User: The BspA family leucine-rich repeat surface protein of Mycoplasma capricolum presents loops that mix charged side chains, greasy ones and exposed backbone. How can an antibody Fv cover the greasy parts while satisfying the polar groups beside them?

Target: PKEIKSLRNAFANRFEHHKEVTGFETWDTSEIIDMSYTFYNNETINVDLSSWKTDKVTNMQGMFKNAIKFNNNGKPLSWNTTKVT

Starting Fv: VH: EVQLQQSGAELVKPGASVKLSCKASGYTYNFEDIHWVKQRPGQGLEWIGLIITFDGETYYNEKFKTRATLTVDKSSSTAYMQLSSLTSEDSAVYYCARLKLLDIPDDEDVWGTGTTVTVSS VL: QIVLTQSPALMAASPGEKVTITCSVSSSIKTSNLHWYQQKSETSPKPWIYGTSKLASGVPIRFSGSGSGTSYSLTISSLEAEDAATYYCQQVKKAPVTFGGGTKLEIK

Folding the sequences together gives this model.
Amino acid sequence: PKEIKSLRNAFANRFEHHKEVTGFETWDTSEIIDMSYTFYNNETINVDLSSWKTDKVTNMQGMFKNAIKFNNNGKPLSWNTTKVT
Amino acid sequence: EVQLQQSGAELVKPGASVKLSCKASGYTYNFEDIHWVKQRPGQGLEWIGLIITFDGETYYNEKFKTRATLTVDKSSSTAYMQLSSLTSEDSAVYYCARLKLLDIPDDEDVWGTGTTVTVSS
Amino acid sequence: QIVLTQSPALMAASPGEKVTITCSVSSSIKTSNLHWYQQKSETSPKPWIYGTSKLASGVPIRFSGSGSGTSYSLTISSLEAEDAATYYCQQVKKAPVTFGGGTKLEIK
Repeated sequence: PKEIKSLRNAFANRFEHHKEVTGFETWDTSEIIDMSYTFYNNETINVDLSSWKTDKVTNMQGMFKNAIKFNNNGKPLSWNTTKVT
Repeated sequence: EVQLQQSGAELVKPGASVKLSCKASGYTYNFEDIHWVKQRPGQGLEWIGLIITFDGETYYNEKFKTRATLTVDKSSSTAYMQLSSLTSEDSAVYYCARLKLLDIPDDEDVWGTGTTVTVSS
Repeated sequence: QIVLTQSPALMAASPGEKVTITCSVSSSIKTSNLHWYQQKSETSPKPWIYGTSKLASGVPIRFSGSGSGTSYSLTISSLEAEDAATYYCQQVKKAPVTFGGGTKLEIK
């Protein structure tokens, strides 16, 4: 599979009515550098993202802005954000 | 700088299909969503659809949904639009574009220069 | 579908005049959903105004935009010859993305 380094706006709501995408919570994110606006305005997202690796991420600006239902499916979220600026 | 390079002009017969390409360059990482827009000579702009380049999800204008197919090839950073069952009404310039859909910073439009499709009998 | 109706479809004005172009939207949208484009003949549309009022890169400050709900406008405070073009409004609230029919602005 090809190396992807950015999830910028990947699951952001493009329109008022957005198609839901599932299964991404198990993806290998270990090479991701940019997670800015990943779920921007995604008003339905609420999945457990604890398995996502964030060690290389430098940008999480706006990642969950207006993601009003997100609560990591009710579980604690513990990400390595040491490189986030 | 981000640029979208479109394929050359097409001359096709009624009833045929055409597949237009849109190659993205200048992205630091993966290229972003590509929209397709039609403009007939001397007329306005008509949105055909959107492909989310990350996962291949598509949105279509219902007017084109049965005849247009949007695809991407991530390895070549190229988006495609295939339009089938062509009629003279399909003679137009077709643009690919990154359009600003989200209210987020540093996200401006990029438009290709367009591909002219001429459908003639 | 959200329909955008531009007025006027065609207009001419002299250099130095104030020009206003309107865009009526068939249902209420957010100001962040309304964009304007400038298009000159034989070229692709250029982004002009984003989110009702934010000028795109390189756009002269004589241009401004305003509006809310169903009524939006683009204003040129003092017309210059280079402003002759067709202007389109666009909504991005709802698929399909739709454009106004355009306003062709000519110089007298």

Expert: Comparing swaps offers clues, though every structure and change in binding here is computed rather than measured. Binder residues carry HC or LC for heavy or light chain, and unprefixed residues are the target's. Numbering is sequential along each chain.

User: Is the HC F54P candidate predicted to be a better binder than the start?

Expert: Yes, it is predicted to be better, and becomes the working design. Proline keeps the phenylalanine's contacts with I4, L7, A10 and W27, losing F11. The benefit may arise elsewhere: HC D55 reaches W27, HC K74 meets I4, and HC D106 forms a salt bridge with R8.

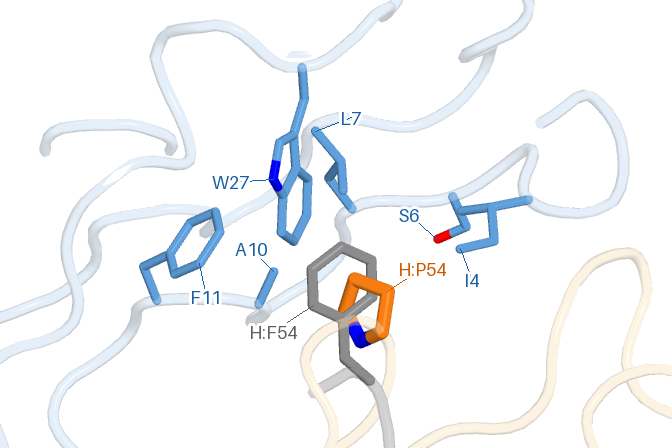
HC F54P near I4, L7, A10 and W27, with the old side chain gray, the new orange and the target blue. Here and below, any dashes link polar atoms that lie close in one sampled model; the text follows the consensus of the predictions, so the two can differ.

User: Is modelled binding diminished by HC D55L + LC I29V + LC K94R?

Expert: No, it is enhanced, and all three carry forward. Leucine touches V21 as well as W27, plausibly suiting these nonpolar neighbors better than a carboxylate does. LC R94 preserves the salt bridge to E16, and LC 29 has no lasting contact either way. No swap can take sole credit.

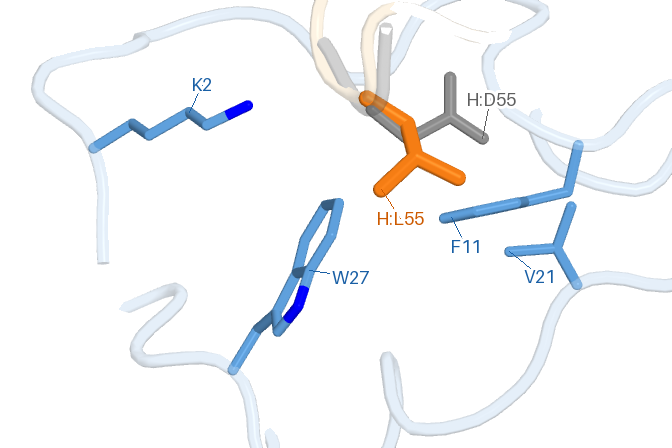
HC D55L beside V21 and W27.

User: How does HC Y29F + HC D33Q + HC Y59L stack up against the working design?

Expert: Far behind in the prediction, with a shifted pose. HC 29 leaves K5, S6, I33 and D34. Glutamine touches R14 without the aspartate's salt bridge, and leucine keeps F15 but loses the hydrogen bond to K19's backbone.

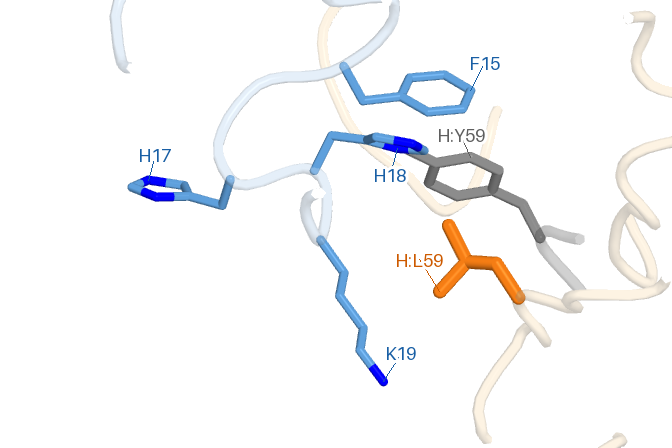
HC Y59L beside F15 and K19.

User: Is HC Y29F alone expected to bind more tightly?

Expert: No, predicted binding is far weaker. The ring trades its four partners for I4, and HC N30 loses its hydrogen bond to K5's backbone. Only a hydroxyl is removed, suggesting that it helps seat this loop.

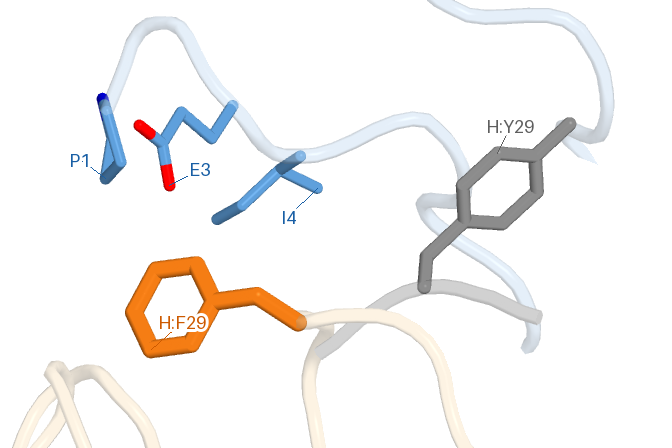
HC Y29F near E3 and I4, with the old binder laid onto the new pose.

User: Does HC E32K + HC P54R + HC L102F make a better predicted binder?

Expert: No, a poorer one. Lysine loses the glutamate's faint contact with R8 and N9. Arginine adds hydrogen bonds to S6, R8 and N9 but sits near R14, where like charges may repel. Phenylalanine adds A12, N13 and R14 to the leucine's contacts without rescuing the combination.

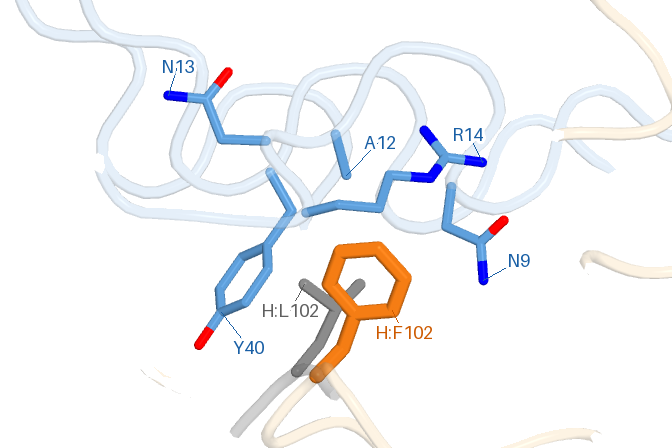
HC L102F among N9, A12, N13, R14 and Y40.

User: Is computed binding diminished with HC D33R + HC D106S + LC A95H?

Expert: Yes, greatly, and the pose moves. HC 33 exchanges its R14 salt bridge for hydrogen bonds to N9, A10 and A12. Serine reduces the R8 salt bridge to a hydrogen bond, and LC 95 leaves F15 to graze H17 and H18. Removing acidic partners from two arginines is a likely cost.

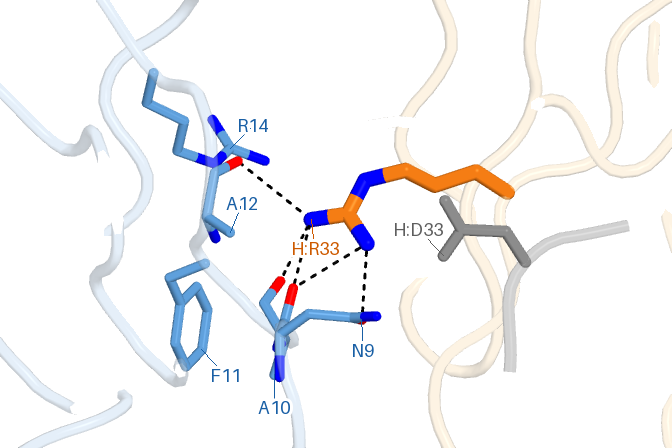
HC D33R near N9, A10, A12 and R14.

User: Where does HC Y29W + HC E57Y + LC V92L stand?

Expert: Far behind on predicted binding. Tryptophan retains only K5 of the four partners at HC 29, so a larger ring seems a poor substitute. HC Y57 touches K19 and adds V21, while LC 92 still just brushes R14 and F15.

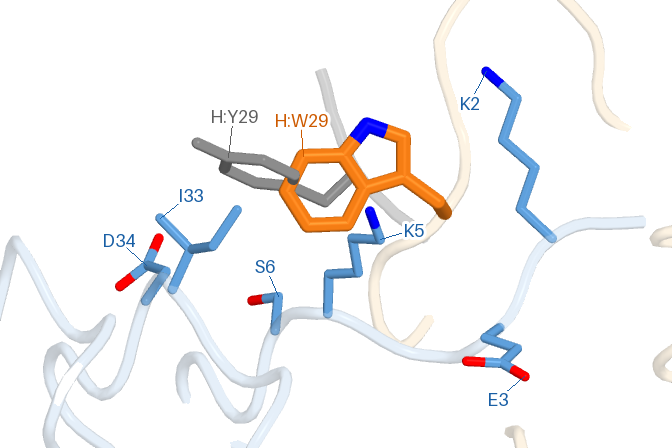
HC Y29W near K5, S6, I33 and D34.

User: Does HC P54Y + HC I104F + LC K93R tighten modelled binding?

Expert: No, it is essentially unchanged, so the working design stays. Tyrosine keeps A10, adds S6 and L7, and hydrogen-bonds to the S6 and R8 backbone. Phenylalanine adds N9, and arginine reproduces the lysine's hold on E16. HC D103 loses its backbone hydrogen bond to Y40, perhaps offsetting the gains.

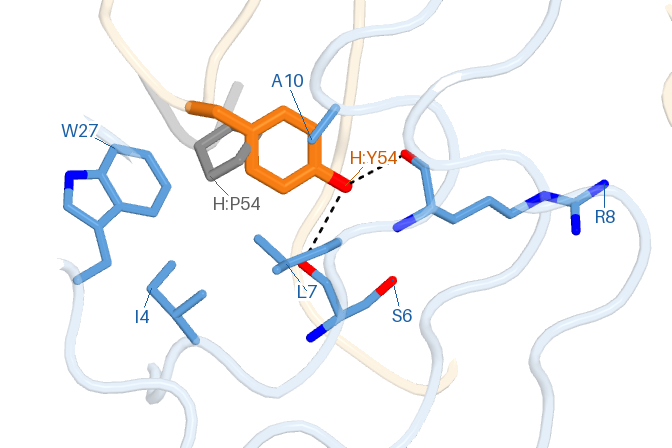
HC P54Y beside S6, L7, R8 and A10.

User: Is HC L50F + HC T53S + LC V92T a better binder in the predictions?

Expert: Yes, and this candidate becomes the working design. Phenylalanine reaches R14 as well as F15, plausibly because an aromatic face suits both arginine and another ring. HC 53 still lacks a stable contact, and LC 92 remains marginal. HC L55 gains A10 and HC L102 gains R14 while other contacts lapse, so the cause may be shared.

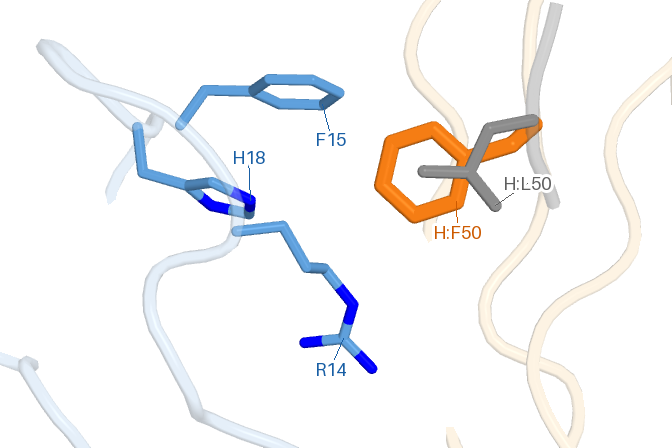
HC L50F beside R14, F15 and H18.

User: Does HC Y29I + HC I52M + HC P105F diminish predicted binding?

Expert: Yes, sharply. Methionine adds H18, and phenylalanine lies against R8 but loses the backbone hydrogen bond to it. Isoleucine holds none of the tyrosine's partners, and HC N30 loses its bonds to K5 and S6, which may matter most.

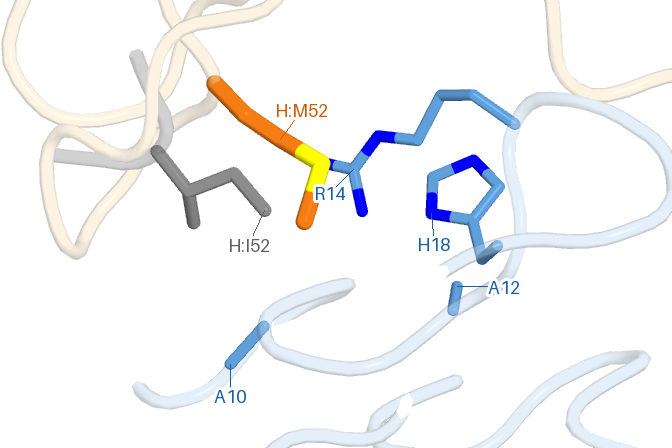
HC I52M near R14 and H18.

User: How does HC Y59W + HC I104V + HC D106K compare?

Expert: It is predicted to trail badly. Tryptophan keeps H18 but loses K19, valine still meets Y37 and Y40, and HC 106 has no persistent contact before or after. These local changes explain little, though HC Y29 also loses S6, I33 and D34.

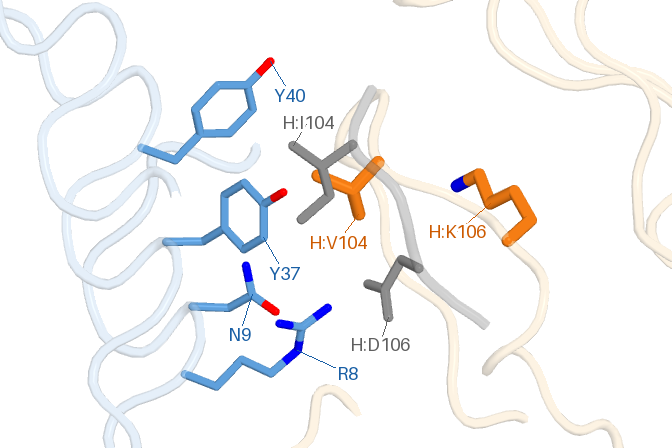
HC I104V + HC D106K near R8, N9, Y37 and Y40.

User: Is tighter binding expected from HC D33N?

Expert: No, much weaker binding is expected. Asparagine gives up the R14 salt bridge for hydrogen bonds to N9 and R8's backbone, plus contact with A10. Its size nearly matches aspartate's, so charge appears to be what matters, consistent with the glutamine and arginine candidates.

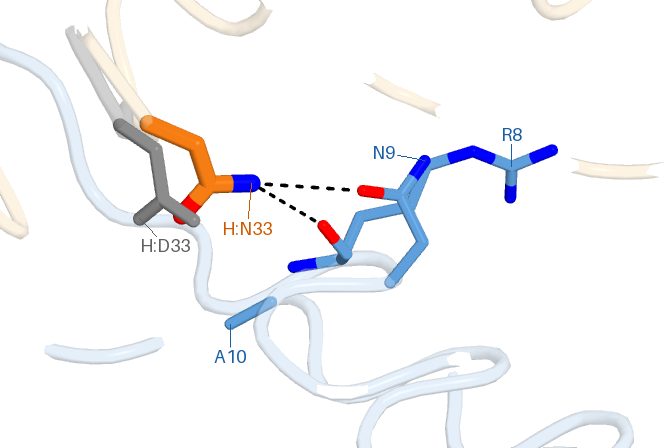
HC D33N near R8, N9 and A10, with the old binder laid onto the new pose.

User: Is HC E57W modelled as a better binder?

Expert: No, as a far poorer one. Tryptophan keeps V21 and gains W27 but sacrifices the salt bridge that glutamate now makes with K19. The binder shifts, and HC Y29 and HC N30 lose contacts. Lost charge, added bulk or both could be responsible.

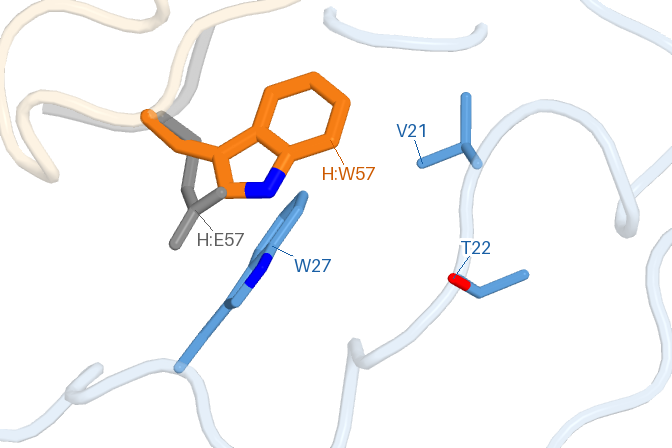
HC E57W near V21 and W27, with the old binder laid onto the new pose.

User: Does predicted binding drop with HC L55Q + HC Y59K + HC D103Y?

Expert: Yes, steeply. Glutamine only skims W27, where leucine covers A10, F11 and W27. HC 59 trades H18 and K19 for F15, and K19 loses its bonds to HC E57 and HC T58. HC 103 keeps its backbone bond to Y40. Lost nonpolar cover and repulsion between lysines are plausible causes.

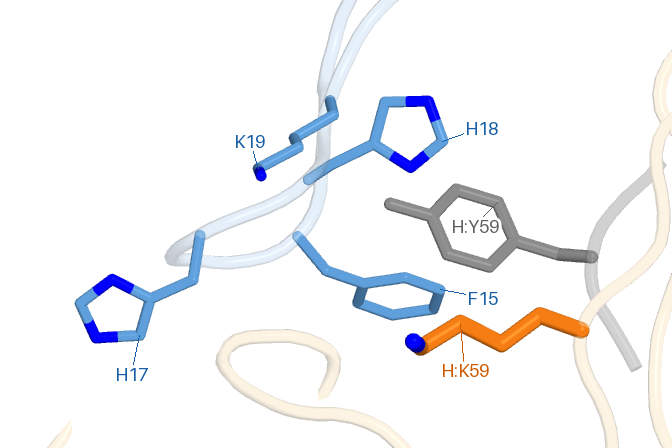
HC Y59K near F15, H18 and K19.

User: How does HC E32Q + HC L101Y + HC I104G stack up?

Expert: Behind the working design in the prediction, with an altered pose. Glutamine loses slight contacts with S6 and R8, tyrosine meets N13 instead of R14 and F15, and glycine has no side chain to lay against Y37 and Y40. The lost packing probably contributes.

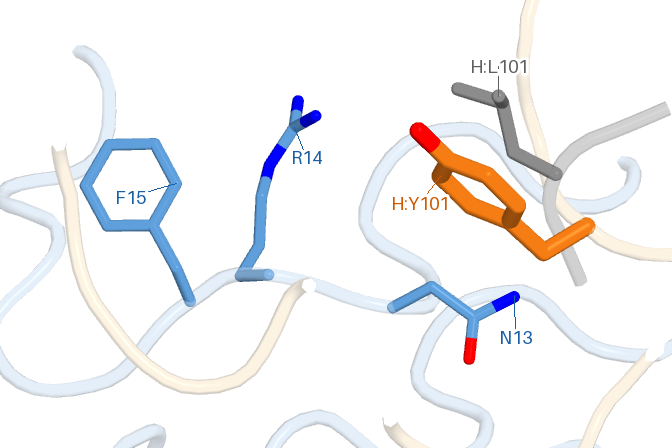
HC L101Y near N13, R14 and F15.

User: Which design is best overall, and what does this target want?

Expert: The best carries HC L50F + HC T53S + HC F54P + HC D55L + LC I29V + LC V92T + LC K94R. It is predicted to bind far better than the start, with a confidently modelled interface.

Its sequence: VH: EVQLQQSGAELVKPGASVKLSCKASGYTYNFEDIHWVKQRPGQGLEWIGFIISPLGETYYNEKFKTRATLTVDKSSSTAYMQLSSLTSEDSAVYYCARLKLLDIPDDEDVWGTGTTVTVSS VL: QIVLTQSPALMAASPGEKVTITCSVSSSVKTSNLHWYQQKSETSPKPWIYGTSKLASGVPIRFSGSGSGTSYSLTISSLEAEDAATYYCQQTKRAPVTFGGGTKLEIK

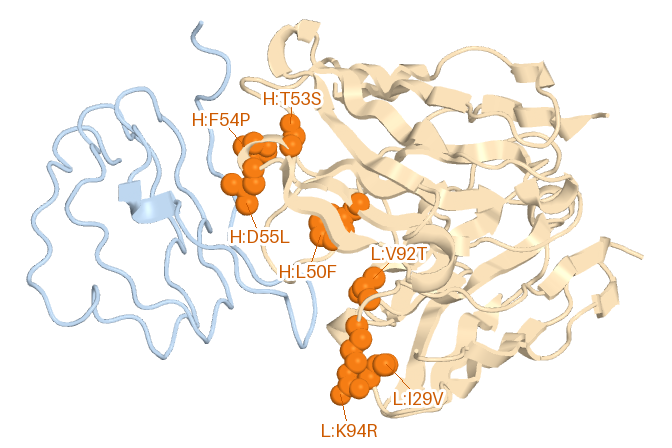
The final complex, with the target pale blue, the binder pale orange and changed side chains as orange spheres.

The predictions favor tyrosine at HC 29 against K5, S6, I33 and D34, aspartate at HC 33 for R14, and glutamate at HC 57 for K19. Single swaps support all three, as well as proline over phenylalanine at HC 54.

Less directly, they favor leucine at HC 55 against F11 and W27, phenylalanine at HC 50 and leucine at HC 101 around R14 and F15, tyrosine at HC 59 beside K19, a nonpolar side chain at HC 104 for Y37 and Y40, and positive charges at LC 93 and LC 94 for E16. They argue against placing positive charge near R14, removing the HC Y29 hydroxyl, or trading the R14 and K19 salt bridges for extra neutral contacts.